A nanobody and its variants against an Acidobacteriota copper-binding protein

The starting design was a 116-residue nanobody that sat with its framework face and its CDR2 and CDR3 loops against a copper-binding protein from Acidobacteriota. All structures and binding outcomes described here were computed, and none was measured.

Target sequence: MKRRSFVTAALAAVCTACAKKGENRFDYGEAKKKYELKGVVVNLKPEDRVVVVKHEKIGDWMEAMTMEFPVPSAEEFGKLKPGAAIRATVNVNDMFFWLTGITVE

Starting nanobody: QLQLVESGGGLVQAGGSLRLSCTASGSISELGWFRQGPGKEREFVAVIFSSGGNTYYVDSVKGRFTISRDNAKNTLYLQMNSLKSEDTAVYYCAASPPGDYIDLYWGKGTRVTVSS

Residues are numbered sequentially along each chain, without an antibody numbering scheme. The binder's Phe34 and Phe44 rested against a target loop at Asp94 and Met95, and its Val47 also met Met95. The binder's Phe49, Asn54 and Tyr56 together covered target Trp61, Met62 and Phe97. In CDR3, Tyr101 hydrogen-bonded to target Tyr28 and Glu68, Ile102 lay against target Phe26, and Leu104 touched target Met95 and Phe96. Each design was compared with the baseline, meaning the best design so far, which at first was this one.

Leu104Tyr, in CDR3, weakened predicted binding. Like leucine, tyrosine touched target Met95 and Phe96, and it also reached Arg3, but the binder's Tyr101 lost its packing against target Glu68. The larger ring may have disturbed the seating of the loop. Leucine stayed.

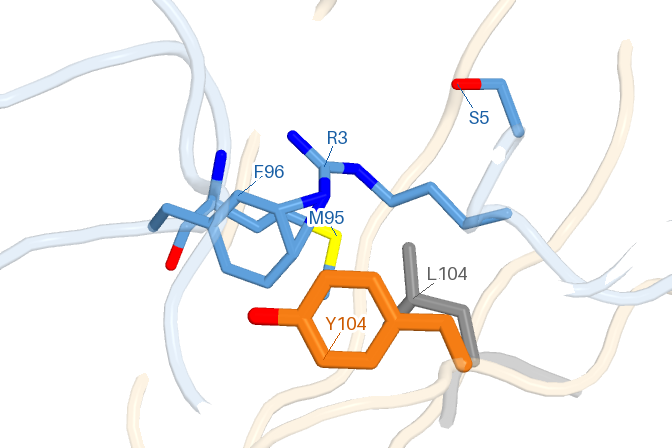
Leu104Tyr is shown with the old side chain in gray, the new one in orange, and target Arg3, Ser5, Met95 and Phe96 in blue. Only one of the repeated predictions is pictured each time, with dashes for its possible hydrogen bonds; the discussion ignores those that don't recur across predictions.

The framework mutation Val47Tyr was computed to be unfavorable and was dropped. Either side chain lay against target Met95. Elsewhere, the binder's Phe49 gained contact with target Met67, and its Tyr56 hydrogen-bonded to target Lys33. These gains did not explain the result, though tyrosine may have been too bulky for the site.

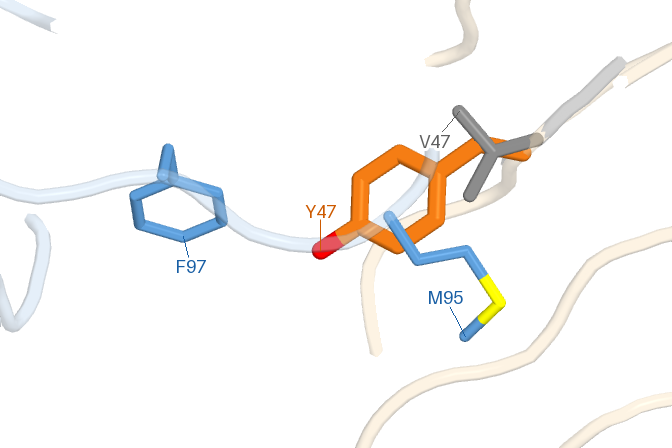
Val47Tyr is shown beside target Met95 and Phe97.

Glu30Asn/Asn54Ser raised predicted affinity and became the baseline. Position 30, in CDR1, only grazed target Met95 and Phe97 before and after, while position 54, in CDR2, stayed against target Met62. Removing a negative charge or shortening the CDR2 side chain could have helped, but neither mutation was tested alone, so neither could take the credit.

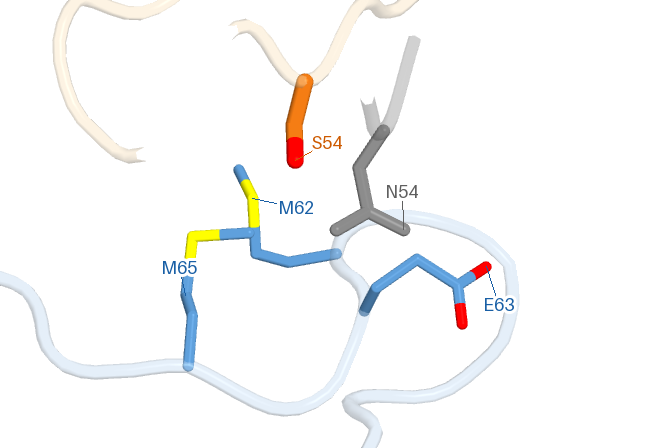
Asn54Ser is shown with target Met62, Glu63 and Met65.

With Leu31Ala, at the end of CDR1, predicted binding was stronger, and the mutation was carried forward. Both residues made only glancing contact with target Met95, so the contacts offered no explanation. A smaller side chain may have let the binder's own loop settle more comfortably.

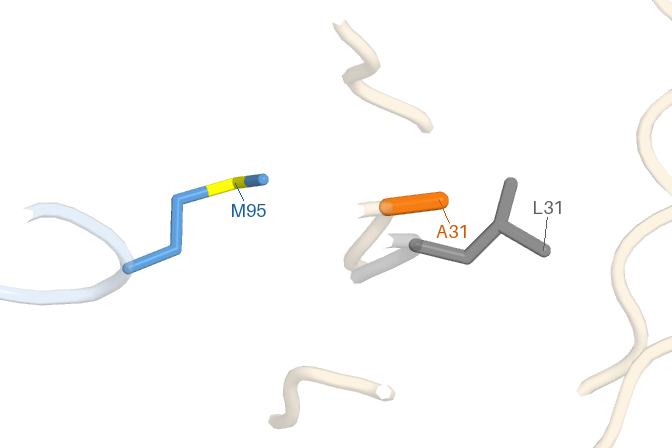
Leu31Ala appears near target Met95.

Gly32Phe made the nanobody far less likely to bind, by the model. Glycine, on the strand following CDR1, had just brushed target Met95, whereas the variant could not be placed reliably on the target. Glycine has no side chain, so a ring here probably filled space that Met95 needed. The baseline stood.

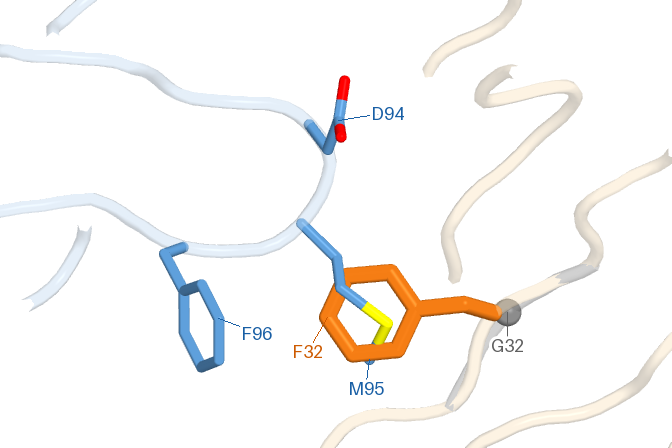
Gly32Phe is laid onto the earlier design's pose, with target Asp94, Met95 and Phe96.

Predicted affinity was much lower with Asn30Val, which was set aside. Asparagine had skimmed target Met95 and Phe97; valine pressed more closely on Met95, and the binder's Tyr101 lost contact with target Phe26. Since both glutamate and asparagine had been accommodated, this CDR1 position may have suited a polar residue better than a branched, hydrophobic one.

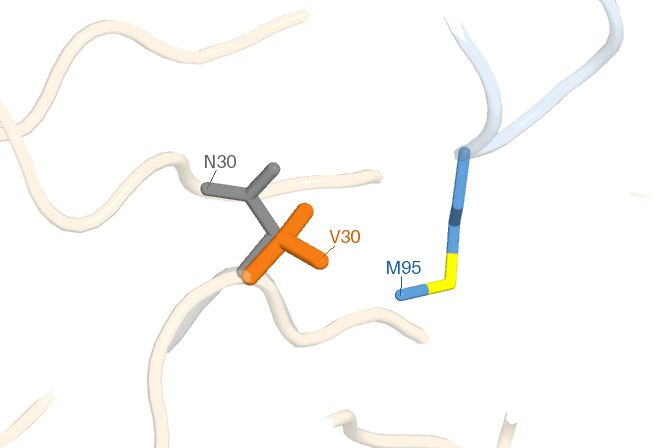
Asn30Val is shown by target Met95, with the old binder laid onto the new pose.

Ser29Gly, also in CDR1, was computed to be favorable and joined the baseline. Neither residue had a consistent contact with the target. The differences appeared in CDR3, where Tyr101 traded target Phe26 and Asp48 for Pro70 and Phe97. Glycine permits backbone shapes that other residues resist, so the benefit may have come indirectly, through an adjustment in how the nanobody sat.

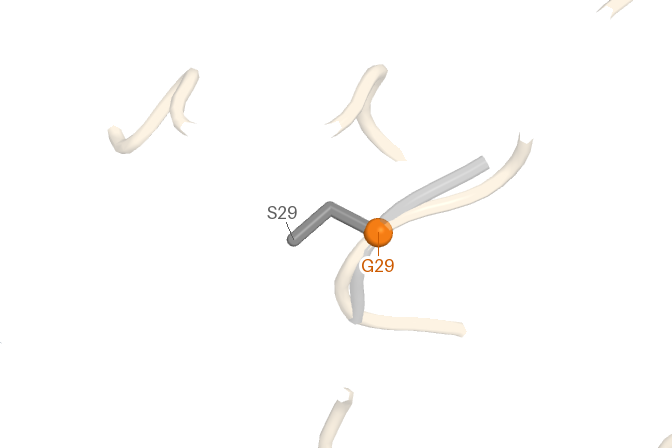
Ser29Gly is shown with the old binder laid onto the new pose and no target residue close enough to draw.

Tyr56Val, just beyond CDR2, left predicted binding about the same. Tyrosine had lain against target Trp61 and hydrogen-bonded to Lys33, while valine scarcely reached Trp61. The binder's Ser54 gained a hydrogen bond to the Trp61 backbone, contact with target Met95 passed from binder Phe44 to Phe49, and binder Lys62 came near the like-charged target Lys33. Gains and losses may have cancelled, and tyrosine was retained.

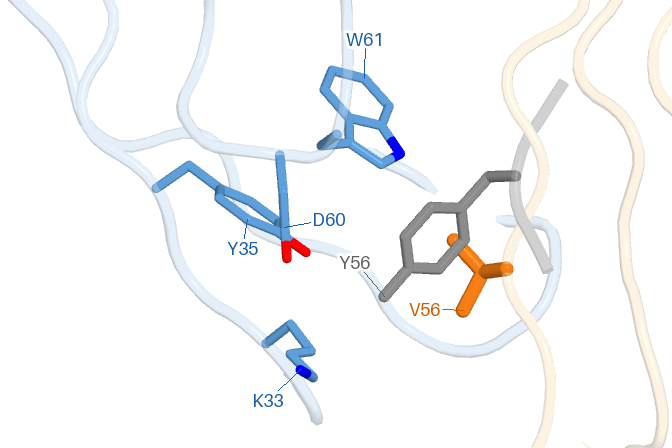
Tyr56Val is drawn among target Lys33, Tyr35, Asp60 and Trp61.

Gly32Ala lowered predicted affinity and was not kept. The added methyl group turned a faint touch on target Met95 into direct packing. Closer contact can also mean crowding, and that reading fitted both this setback and the much larger one with phenylalanine.

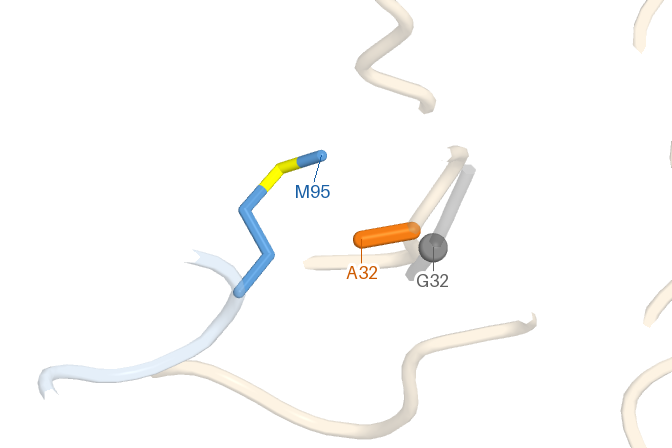
Gly32Ala appears next to target Met95.

In CDR3, Ile102Asp strengthened predicted binding and gave a new baseline. Isoleucine had rested on target Arg25 and Phe26. Aspartate lay against Asn24, Arg25 and Tyr28 and hydrogen-bonded to Tyr28 and the backbone of Phe26. The binder's Asp103 also gained a hydrogen bond to target Asn24, although Tyr101 lost its backbone bond to target Tyr28. This target loop apparently offered hydrogen-bond donors that a hydrocarbon side chain could not use.

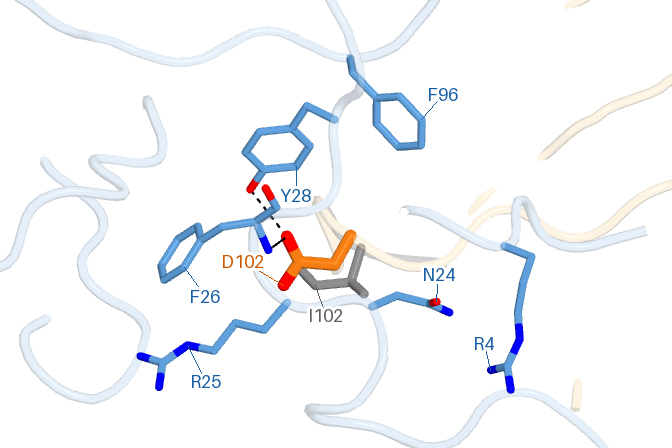
Ile102Asp is shown with target residues including Asn24, Arg25, Phe26 and Tyr28.

The CDR2 mutation Ser51Arg was computed to be unfavorable, so serine remained. Serine had hardly touched target Met65 and Met67, whereas arginine reached Thr66 and hydrogen-bonded to its backbone. The new contacts did not account for the decline; confining a long, charged side chain near the methionines may have cost more than it returned.

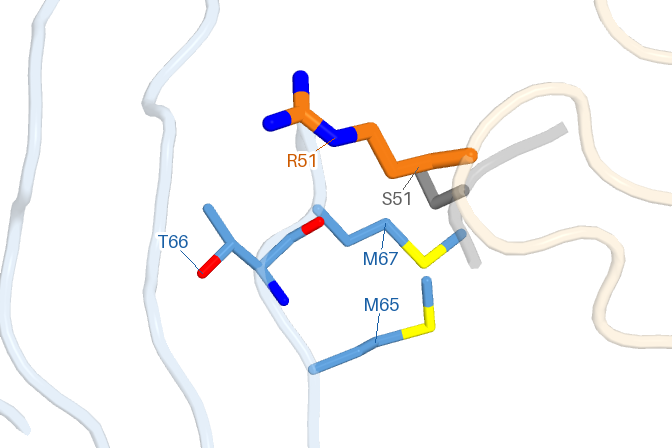
Ser51Arg is drawn beside target Met65, Thr66 and Met67.

Asp102Asn made little difference to predicted affinity, and the baseline kept aspartate. Asparagine no longer packed against target Asn24 or Tyr28, but it stayed on Arg25 and preserved the hydrogen bonds to Tyr28 and the Phe26 backbone. The binder's Tyr101 regained its backbone bond to target Tyr28. That a neutral residue served equally well suggested that hydrogen bonding mattered more here than charge.

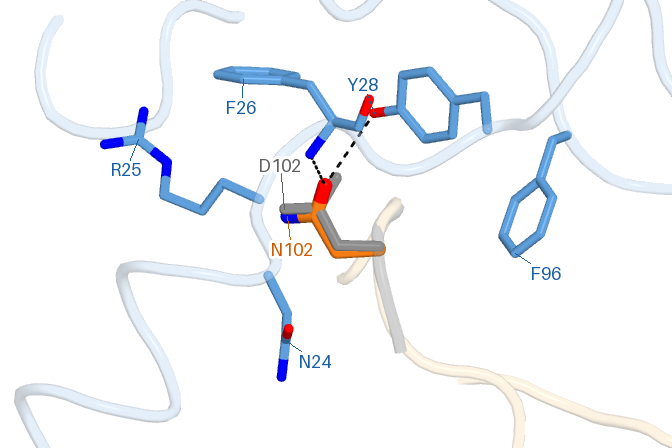
Asp102Asn is shown with target Asn24, Arg25, Phe26, Tyr28 and Phe96.

Tyr105Phe, at the end of CDR3, was computed to be roughly neutral and was not adopted. Neither ring held a lasting contact with the target, so the hydroxyl presumably had little to contribute to the interface.

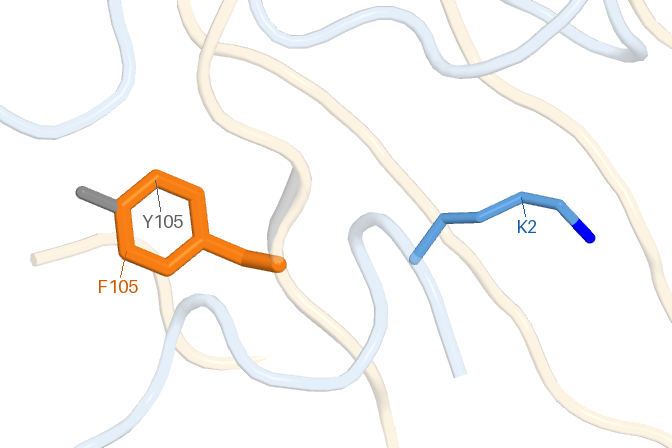
Tyr105Phe appears with target Lys2.

The Gly32Leu design was much less likely to bind, by the model, and was discarded. Where glycine had lightly touched target Met95, leucine left the complex with no dependable arrangement. Alongside alanine and phenylalanine, it suggested that even a small side chain crowded this spot and that a large one could not fit.

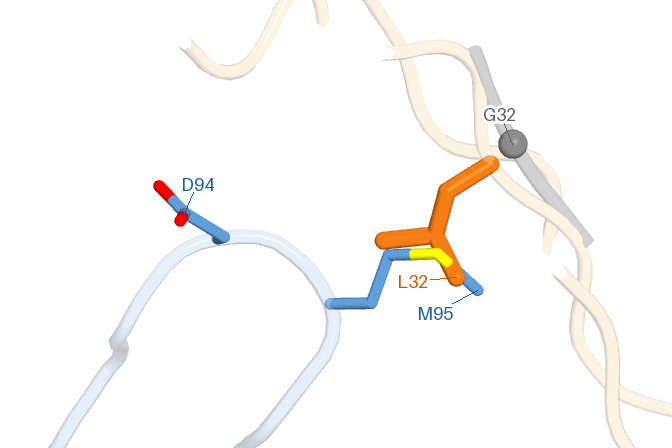
Gly32Leu is laid onto the earlier design's pose, near target Asp94 and Met95.

Predicted binding was weaker with Tyr56Met, leaving the baseline unchanged. Methionine kept tyrosine's contact with target Trp61 and added Lys33. Despite some gains around CDR2, binder Phe44 lost target Met95, binder Phe49 lost target Met67, and binder Asp102 lost its hydrogen bond to target Tyr28. Because valine had been tolerated, these wider shifts seemed a likelier cause than removal of the ring itself.

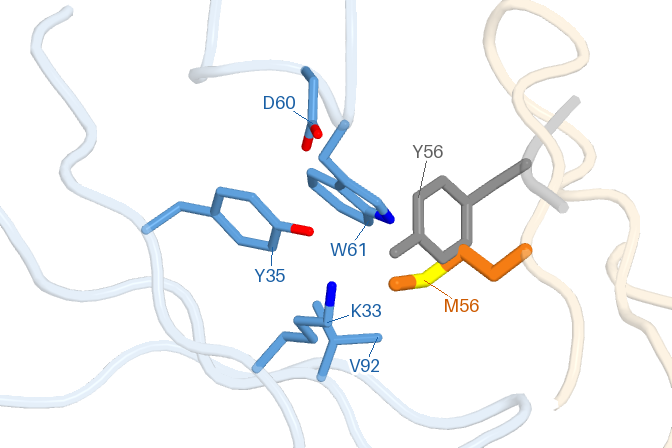
Tyr56Met is drawn among target Lys33, Tyr35, Asp60, Trp61 and Val92.

Ala94Leu, at the base of the binder's CDR3, was computed to be strongly unfavorable and was rejected. Alanine had sat just within reach of target Met95, and with leucine no convincing bound structure emerged. As at position 32, extra bulk probably intruded on the space for that methionine.

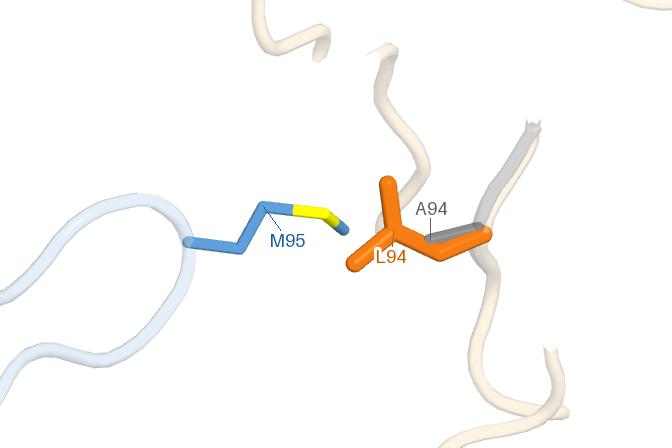
Ala94Leu is laid onto the earlier design's pose, beside target Met95.

Leu104Gln gave lower predicted affinity and was not carried forward. Glutamine kept leucine's contact with target Phe96 but lost Met95, as did the binder's Phe44. Binder Asp102 gained a salt bridge with target Arg25, while Asp103 lost its hydrogen bond to target Asn24. A polar amide was probably a poorer cover for this hydrophobic patch.

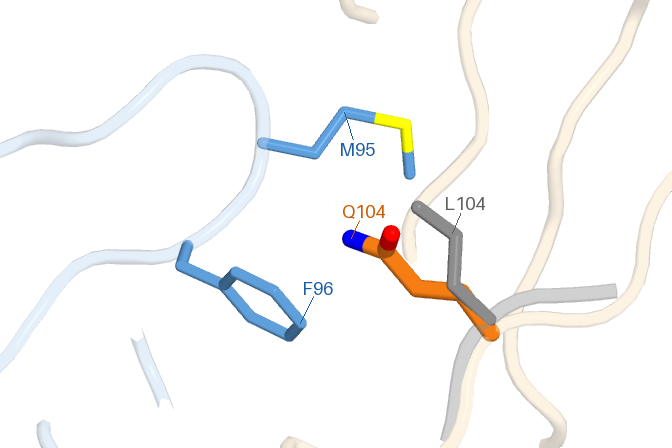
Leu104Gln is shown against target Met95 and Phe96.

With Leu104Asp, predicted binding was far weaker, and leucine again stayed. The variant had no trustworthy placement, so its contacts could not be read. Putting a short, charged group where leucine had covered target Met95 and Phe96 would be expected to sacrifice packing and add the cost of stripping water from a carboxylate.

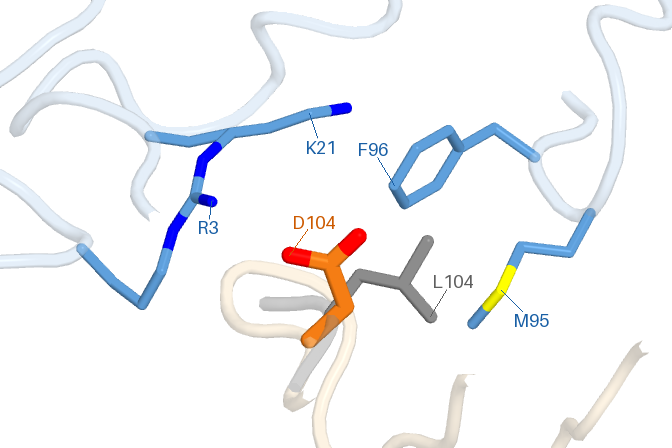
Leu104Asp appears with target Arg3, Lys21, Met95 and Phe96.

Tyr56Arg/Leu104Phe sharply reduced predicted affinity, and neither mutation was kept. Arginine stayed against target Trp61 and added a hydrogen bond to Tyr35, while phenylalanine retained leucine's contacts with target Met95 and Phe96. The binder's Ser51 and Ser54 gained contacts, but its Phe44 lost target Met95 and its Phe49 lost target Met67. The charge at 56, the ring at 104, or both could have been responsible.

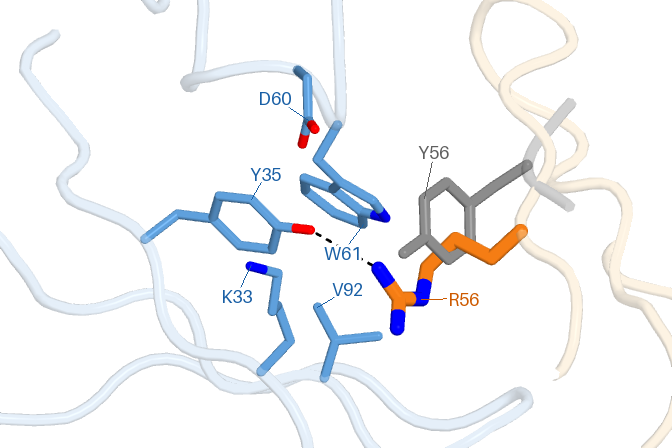
Tyr56Arg is drawn with target Lys33, Tyr35, Asp60, Trp61 and Val92.

The best design overall carried Ser29Gly/Glu30Asn/Leu31Ala/Asn54Ser/Ile102Asp. Its predicted binding was far stronger than that of the starting design, and its interface was modelled with confidence.

Final nanobody: QLQLVESGGGLVQAGGSLRLSCTASGSIGNAGWFRQGPGKEREFVAVIFSSGGSTYYVDSVKGRFTISRDNAKNTLYLQMNSLKSEDTAVYYCAASPPGDYDDLYWGKGTRVTVSS

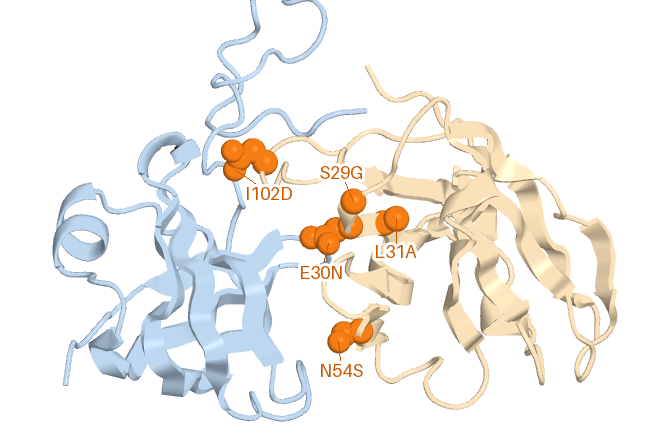
The whole final complex is shown with the target in pale blue, the binder in pale orange, and side chains that differ from the start as orange spheres.

Taken together, the predictions favored a binder that surrounded target Met95 with hydrophobic side chains while leaving it room. Binder Phe34, Phe44, Val47 and Leu104 supplied the packing, and Gly32 and Ala94 apparently supplied the space. Nearby, binder Phe49 covered target Trp61, Met62, Met67 and Phe97, and binder Tyr101 lay against target Val50, Pro70 and Phe97 while hydrogen-bonding to Glu68, though neither ring was varied. The target loop from Asn24 to Tyr28 was best matched by a short hydrogen-bonding residue, aspartate or asparagine, at binder position 102. Elsewhere on the binder, the predictions favored Gly29, Ala31, Asn30 together with Ser54, and either tyrosine or valine at 56.

They disfavored added bulk at binder positions 32, 47 and 94, polar or charged replacements for Leu104, valine at 30, arginine at 51 and methionine at 56. Several of those mutations added contacts yet lowered predicted affinity, so the fit of a side chain's size and polarity was a better guide than how much of the target it touched.